# Swap by swap: a nanobody against a RAMA domain-containing protein

The target is a RAMA domain-containing protein, possibly one domain of it: MTRTIRVDDEVFAKLQSLAEPFVDTPNSTLRKLLGLDRPASGAGSSALGPLLADGRLSVGQRLVWRRRNLNQVHYVTVMADGGLCLEDGSVHTTPSAAATALAGNQQNGWKAFATEDGTPLGDLR

The starting binder is a nanobody, numbered sequentially along its chain: DVQLVESGGGLVQPGGSLRLSCAASGRTVSTLDMGWFRQAPGKEREFIGAINWIGNKAYYALSEKGRFTISRDNSKNTLYLQMNSLRPEDTAVYYCAAGDPTKGGIRSVDYWGQGTLVTVSS

Predicted complex (target, then binder):
Amino acid sequence: MTRTIRVDDEVFAKLQSLAEPFVDTPNSTLRKLLGLDRPASGAGSSALGPLLADGRLSVGQRLVWRRRNLNQVHYVTVMADGGLCLEDGSVHTTPSAAATALAGNQQNGWKAFATEDGTPLGDLR
Amino acid sequence: DVQLVESGGGLVQPGGSLRLSCAASGRTVSTLDMGWFRQAPGKEREFIGAINWIGNKAYYALSEKGRFTISRDNSKNTLYLQMNSLRPEDTAVYYCAAGDPTKGGIRSVDYWGQGTLVTVSS
């Protein structure tokens, strides 16, 4: 269940100036400003956030999933909030959600994706 | 209800520069996040970078290593991609992308352009 509030144009413009493109909404921006993006909830926090914070991953980094049995290679990009951007422009908040979307069935994204030099994403945890 | 039209693609020599434009039209274009993707022959489309509605925050995929710059001119509803030090590996169809940050559900690109071809050939 969500609620709606009315904001004036100045408030809306400020929220948009603080938002990361393609990853933030007005609500996610407000949650960050109000200190509501706590790791304990899991909701609203990125699974890759800690890796970005300590430099084990970088914003804009490509990750690769080589599916040799299907002769497929997928590349995804780490977005500013730690989400993964797929080739269709969708941004998924966890590696497993991204891998599941690519495969069309349940996948473990921590095992599926690796850095371009071959380090499995799960080994960076 | 939103249309994105890329222009400025063409043939360029390695080491050269090119500026792509994306004209946006339609309702609420001034509130959209915008970005660029490209698709090289035989590869999946890949993210290049994005810029927020106001134009004060941009970020880029690392593969470009500072050669590309995204900007926007909201008085013209136009997004730009400045590409410098071009290489044959940059040969691709370049797509303008836009997303409405107020939509619920999975965060995604909501609007795509038709693409403009850039060929880098010695």

All structures and outcomes here are predictions from a structural model, plausible but unverified by measurement.

## 1. What do A50I, W53V and R107F do together?

They bring a large predicted loss, so the starting design remains the current lead. In that design, binder Ala50 rests against target Pro21 and Phe22, and binder Trp53 against target Gln16. Binder Arg107 lies along target Phe22, Val23 and Thr25 and hydrogen-bonds to the target's Asp24 backbone. The variant cannot be placed reliably, and no single swap can be blamed.

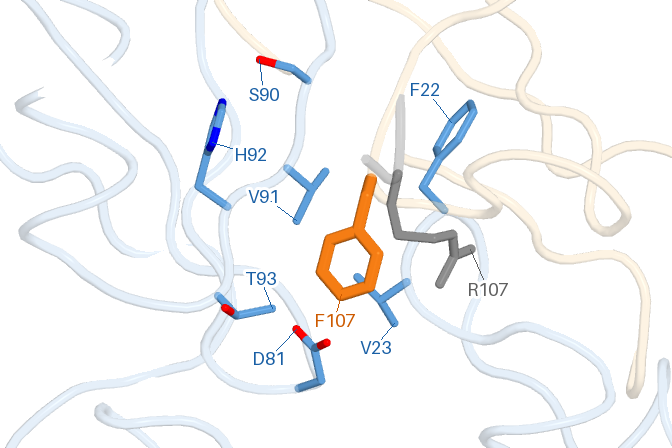
R107F is overlaid on the earlier pose near target Phe22, Val23 and Val91, with the old side chain gray, the new one orange and target residues blue. Only one of the repeated predictions is pictured each time, with dashes for its possible hydrogen bonds; the discussion ignores those that don't recur across predictions.

## 2. How do A50R, S108Y and V109E fare?

Predicted affinity falls sharply, and the swaps are dropped. In the lead's CDR3 loop, Ser108 touches target Ser90, while Val109 meets target Phe22 and pairs backbones with target Gly89. Two new charges beside the Phe22 ring may be costly, but the variant has no dependable pose to check.

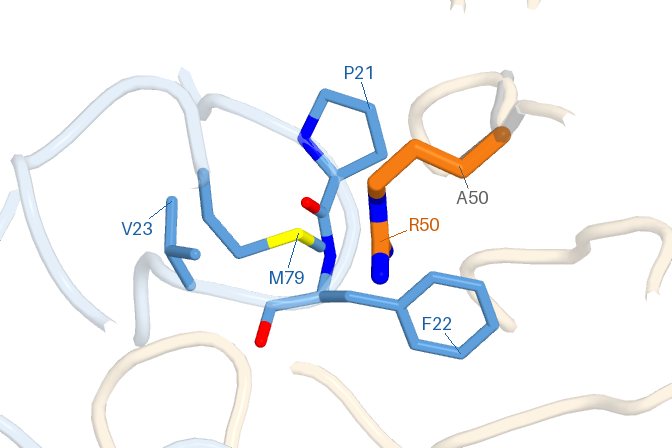
A50R is overlaid on the earlier pose near target Pro21, Phe22 and Met79.

## 3. What happens with P101N?

The swap is predicted to be strongly deleterious and is discarded. Pro101, in the binder's CDR3, only grazes target Gln16 and Asp24 through Pro26, so its contacts do not explain why the binding mode becomes uncertain. Proline's rigid backbone may help hold the loop in shape.

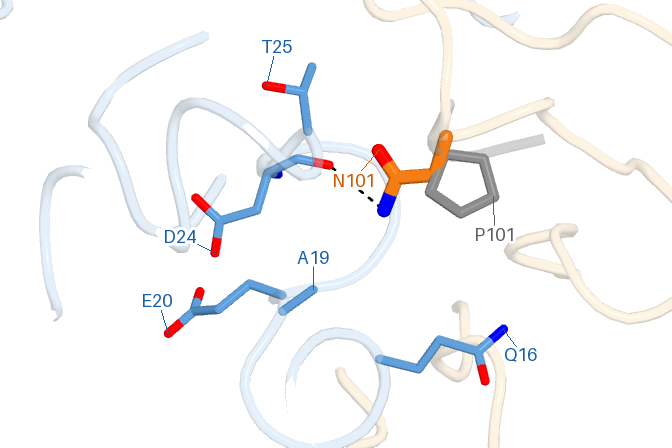
P101N is shown with target Gln16, Asp24 and Thr25.

## 4. What is the effect of R107V?

Predicted affinity is far lower, so the binder keeps Arg107. The model finds no convincing placement for the variant. A short, nonpolar valine probably cannot reproduce arginine's reach along target Phe22, Val23 and Thr25, and its side chain has no hydrogen bond to offer the target's Asp24 backbone.

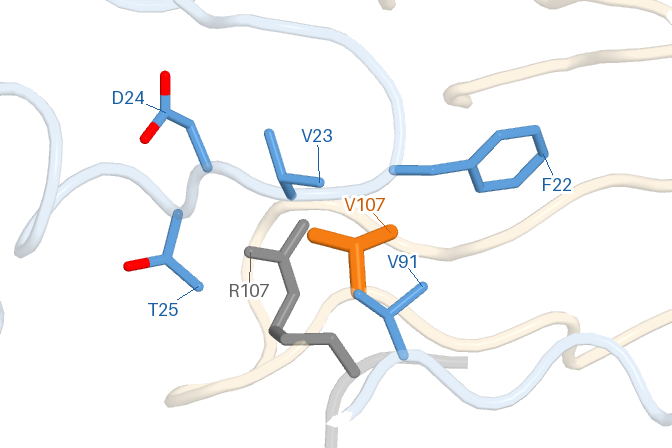
R107V is overlaid on the earlier pose beside target Phe22 through Thr25 and Val91.

## 5. What does I106R change?

It is predicted to be beneficial, and this variant becomes the current lead. Ile106, in the binder's CDR3, only brushes target Ser90, Val91 and His92. Arginine makes no consistent contact here, and binder Thr102 loses its packing against target Pro26, so the contacts leave the gain unexplained. A charged side chain may suit this peripheral position better than a greasy one.

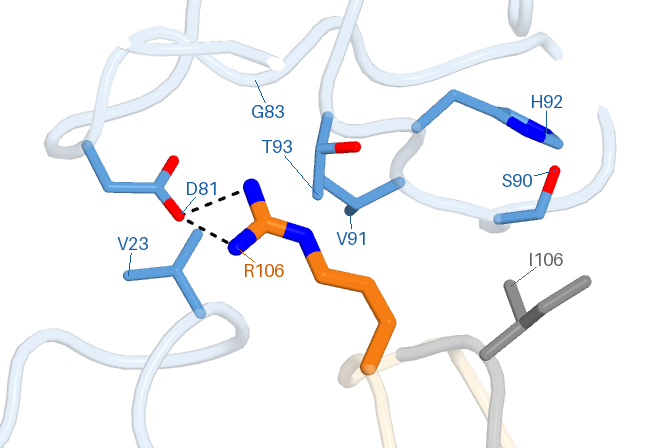
I106R is shown with target Ser90, Val91 and His92.

## 6. How does S108N compare with the current lead?

It gives a large predicted loss and is set aside. Binder Ser108 sits against target Ser90, between two binder residues that pair backbones with the target. The larger asparagine may disturb this close fit, although its modelled position is too uncertain to tell.

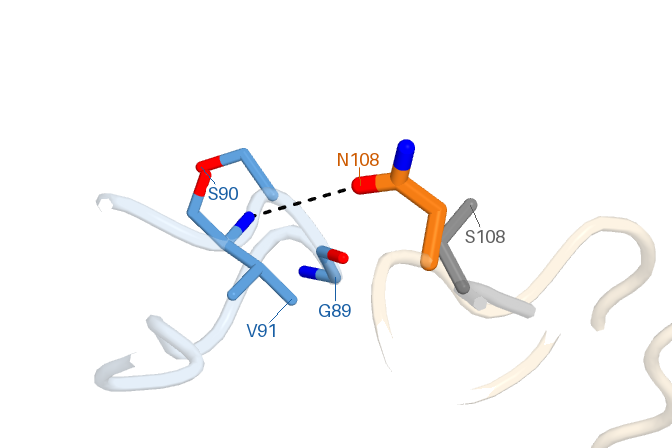
S108N is shown with target Gly89, Ser90 and Val91.

## 7. What follows from K57V?

Predicted affinity falls, and lysine stays. Lys57, in the binder's CDR2, touches target Leu18, hydrogen-bonds to its backbone and forms a salt bridge with target Glu20. Valine instead leans on target Glu20 and Pro21. This packing apparently cannot replace the polar links, even with new hydrogen bonds from the binder's framework to target Arg62.

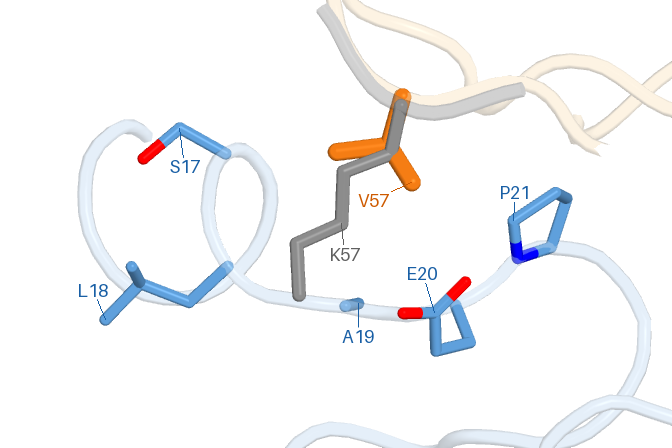
K57V is shown with target Leu18, Glu20 and Pro21.

## 8. What does D33Q do?

Predicted affinity drops steeply, leaving the lead unchanged. Asp33, in the binder's CDR1, nestles against target Pro21 and Phe22 and hydrogen-bonds to the latter's backbone. Glutamine is longer and uncharged and may fit these surroundings poorly, but no trustworthy pose shows how.

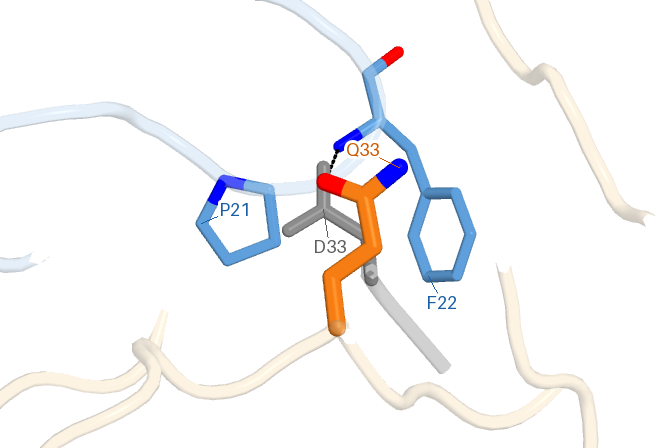
D33Q is shown with target Pro21 and Phe22.

## 9. How do N52D, A97G and R106D fare together?

The set is predicted to be strongly deleterious and is not kept. In the lead, Asn52 hydrogen-bonds to the target's Gln16 backbone, Ala97 skims target Phe22, and Arg106 has no regular partner. Aspartate cannot donate a side-chain hydrogen bond as asparagine does, and the set makes the binder more negative. With three swaps and an unresolved pose, the cause stays open.

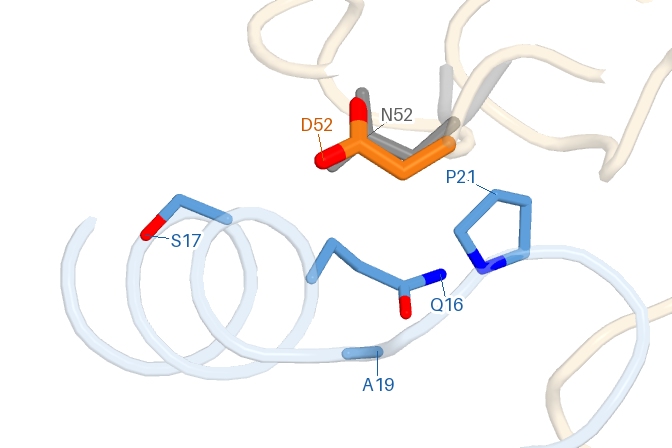
N52D is overlaid on the earlier pose near target Gln16, Ala19 and Pro21.

## 10. What comes of A50W, K103Y and G105Q?

The result is a large predicted loss, and the lead stands. Binder Lys103 hardly reaches target Thr25 and binder Gly105 has no stable contact, whereas binder Ala50 sits directly against target Pro21 and Phe22. Tryptophan may crowd that spot, though the variant's placement is unreliable. Every enlargement at position 50 accompanies a loss, but always alongside other swaps.

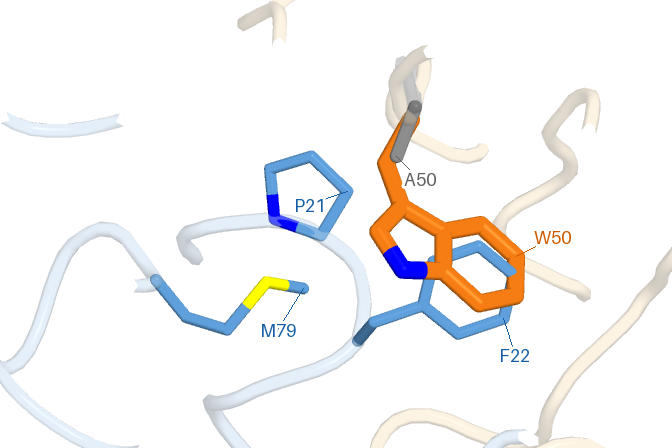
A50W is overlaid on the earlier pose near target Pro21, Phe22 and Met79.

## 11. What is the effect of G35V?

Predicted affinity rises, and G35V joins I106R in the current lead. Gly35, in the binder's CDR1, scarcely reaches target Phe22, while valine packs against it, plausibly filling a gap beside the ring. Binder Ala50 gives up its own contact with that residue. In the binder's framework, Arg45 gains a salt bridge to target Glu87 and Glu46 packs against target Arg62, although binder Arg38 brings a like charge near that arginine.

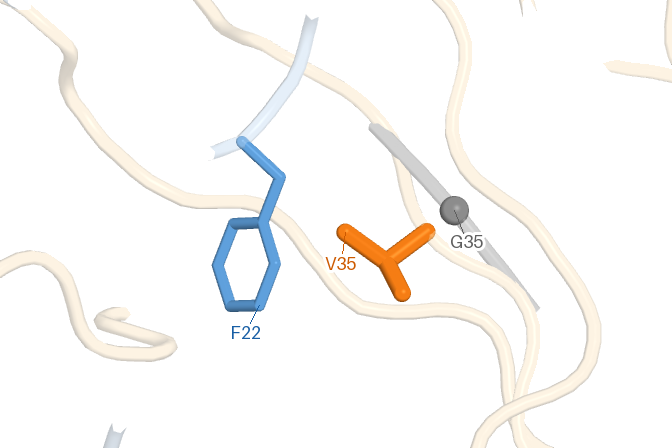
G35V is shown with target Phe22.

## 12. What does D33Q do with the binder's Val35 in place?

Predicted affinity is again far lower, so aspartate stays. Glutamine hydrogen-bonds to the backbones of target Phe22 and Asp24 but no longer packs against Phe22. Binder Tyr59 loses its hydrogen bond to target Pro21, and binder Arg106 loses the contacts it has in this lead with target Val91 and His92. These losses may outweigh the additions, which include a salt bridge from binder Arg107 to target Asp81.

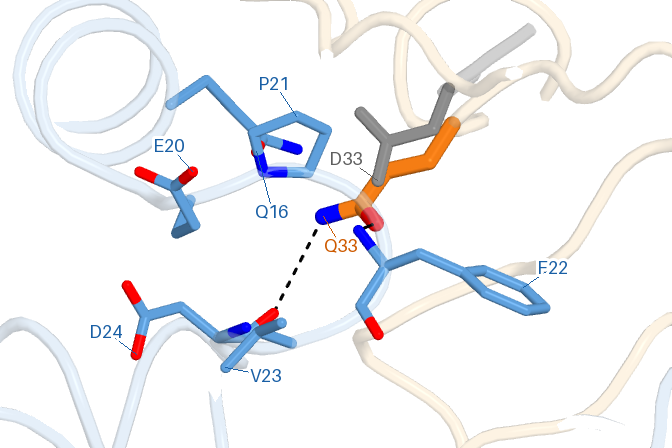
D33Q is shown with target Pro21, Phe22 and Asp24.

## 13. How does G99M fare?

It brings a large predicted loss and is dropped. Gly99, in the binder's CDR3, has no lasting target contact, and methionine only brushes target Met79, Gly89 and Val91. Binder Trp53 gains packing against target Phe12 and Pro26, while binder Asp33 loses its packing against target Phe22. The added bulk may shift the interface without finding a snug place itself.

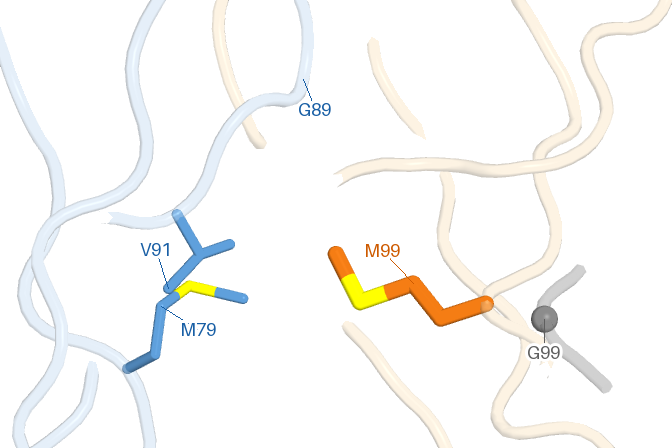
G99M is shown with target Met79, Gly89 and Val91.

## 14. What happens when D33Q, W53E and G99M are combined?

Predicted affinity is higher, and all three enter the current lead. Binder Gln33 bonds to the backbones of target Phe22 and Asp24, as in step 12, but binder Met99 now packs against Phe22. Binder Glu53 still touches target Gln16, giving up tryptophan's hydrogen bond to it and the contact with target Ala13.

D33Q and G99M each give a large predicted loss alone on the same lead, so their effects depend on context. Methionine may supply the packing that glutamine surrenders, and removing tryptophan may let the loops settle. W53E is never tried alone, so the credit belongs to the combination.

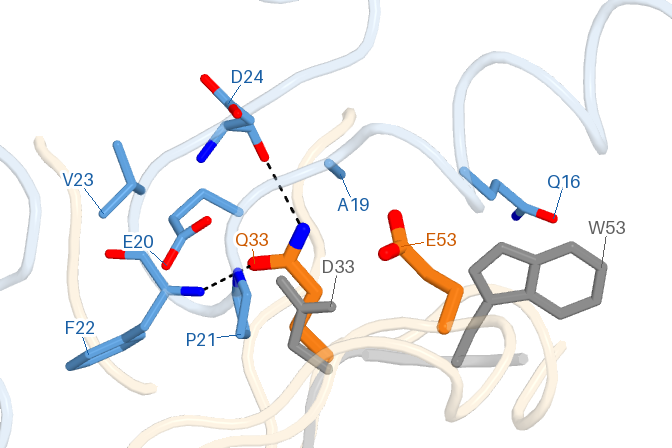
D33Q and W53E are shown with target Gln16, Pro21, Phe22 and Asp24.

## 15. What do E53H, N56V and K57Y do to CDR2?

They are predicted to be strongly deleterious, and none is kept. Binder His53 gains a hydrogen bond to the target's Gln16 backbone, and binder Tyr57 lies against target Ala19, Glu20 and Pro21. However, the bonds from binder Asn56, Lys57 and Gln33 to the backbones of target Ser17, Leu18 and Asp24, respectively, disappear. The new contacts seem a poor trade for that polar network.

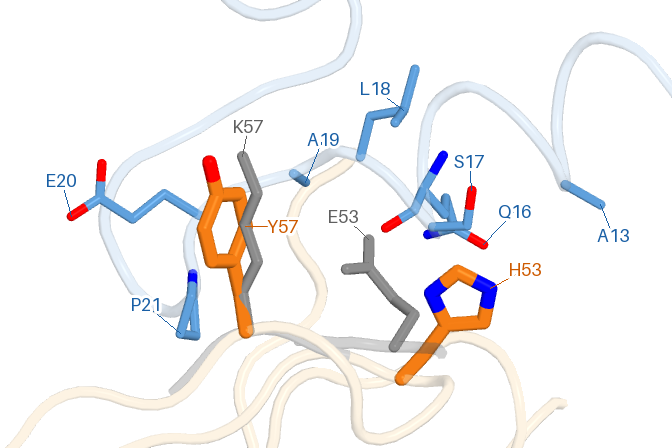
K57Y and E53H are shown with target Gln16 through Pro21.

## 16. What does S108T change?

The swap is predicted to be neutral, and the lead retains serine. Threonine keeps the contact with target Ser90 and adds a hydrogen bond to the target's Gly89 backbone, with no evident benefit. Together with S108N, this suggests that the position suits a small side chain with a hydroxyl group.

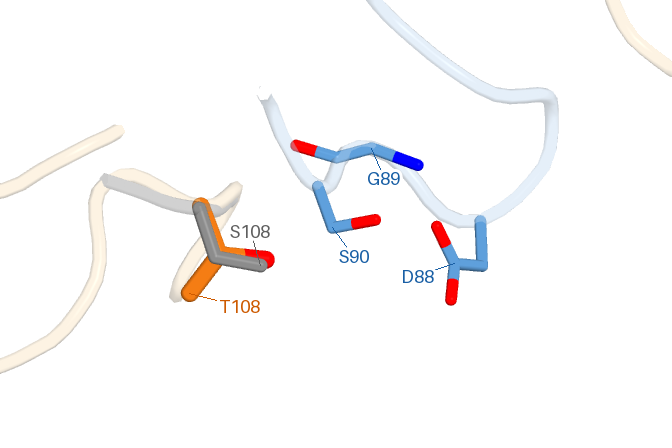
S108T is shown with target Asp88, Gly89 and Ser90.

## 17. How do I54Y, K57S and G105M compare with the current lead?

Predicted affinity is lower, so the lead holds. Binder Ile54 touches target Gln16 and Ser17, whereas tyrosine keeps only Ser17. Binder Ser57 loses lysine's packing and hydrogen bond with target Leu18, and binder position 105 still has no steady partner. Losing lysine's reach would fit step 7, but this step does not isolate it.

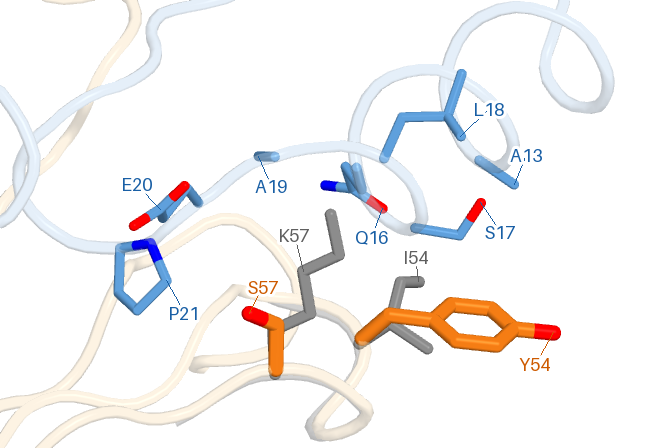
K57S and I54Y are shown with target Gln16, Ser17, Leu18 and Glu20.

## 18. What follows from S30Y, E53Y and R107F?

Predicted affinity falls a long way, and the swaps are discarded. Binder Tyr30 finds no consistent contact, and binder Tyr53 touches target Gln16 as glutamate does. Binder Phe107 preserves the packing and backbone pairing with target Val91, but loses arginine's hydrogen bond to target Phe22, contact with Val23 and salt bridge with Asp81. Given step 4, losing arginine is a likely contributor.

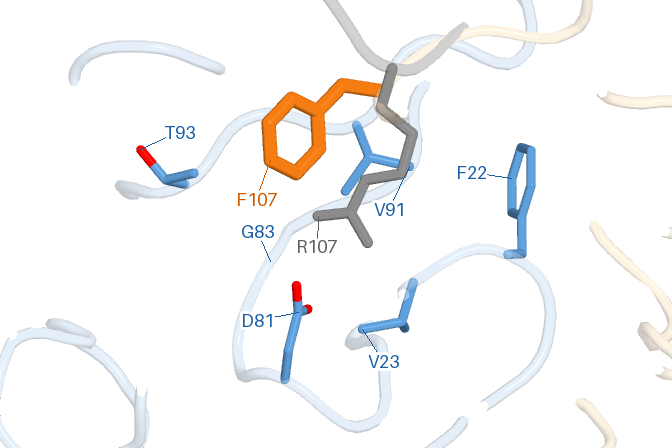
R107F is shown with target Phe22, Val23, Asp81 and Val91.

## The resulting design

The best design comes from step 14 and carries D33Q, G35V, W53E, G99M and I106R. Its predicted affinity is far higher than that of the start, and its interface is modelled with confidence.

Its sequence is: DVQLVESGGGLVQPGGSLRLSCAASGRTVSTLQMVWFRQAPGKEREFIGAINEIGNKAYYALSEKGRFTISRDNSKNTLYLQMNSLRPEDTAVYYCAAMDPTKGGRRSVDYWGQGTLVTVSS

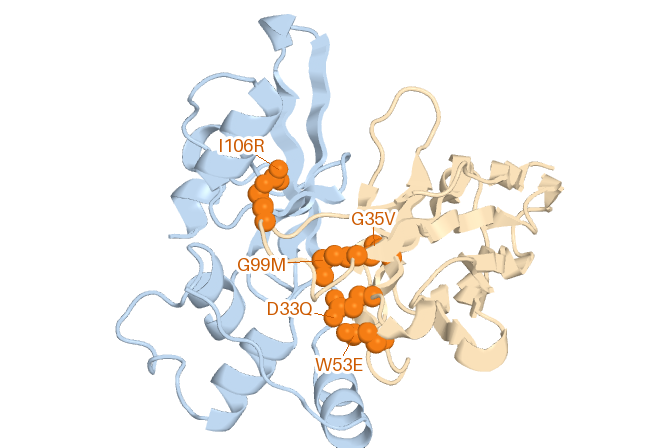
The whole final complex is shown with the target pale blue, the binder pale orange and the side chains that differ from the start as orange spheres.

## What this target wants from a binder

The predictions favor close nonpolar packing around target Pro21 and Phe22. Binder Val35, Phe47, Met99 and Val109 surround the phenylalanine, while binder Ala50 and Tyr59 meet the proline. They also favor polar side chains that reach the target's backbone between Gln16 and Asp24, as binder Gln33, Asn52, Asn56, Lys57 and Arg107 do. Single swaps support long, positively charged residues at 57 and 107, whereas Gln33 and Met99 are favored only as a set with Glu53.

In the binder's CDR3, the predictions favor proline at 101, arginine at 106, and serine or threonine at 108, between the backbone pairings with target Gly89 and Val91. The binder's framework also takes part, with Arg45 facing target Glu87 and with Glu46 and Glu64 facing target Arg62, though no swap tests these salt bridges.

The predictions argue against trading hydrogen bonds to the target's backbone for packing alone. More tentatively, because the evidence comes from combined swaps, they argue against bulk at binder position 50 and charges at binder positions 50 and 109, beside target Phe22.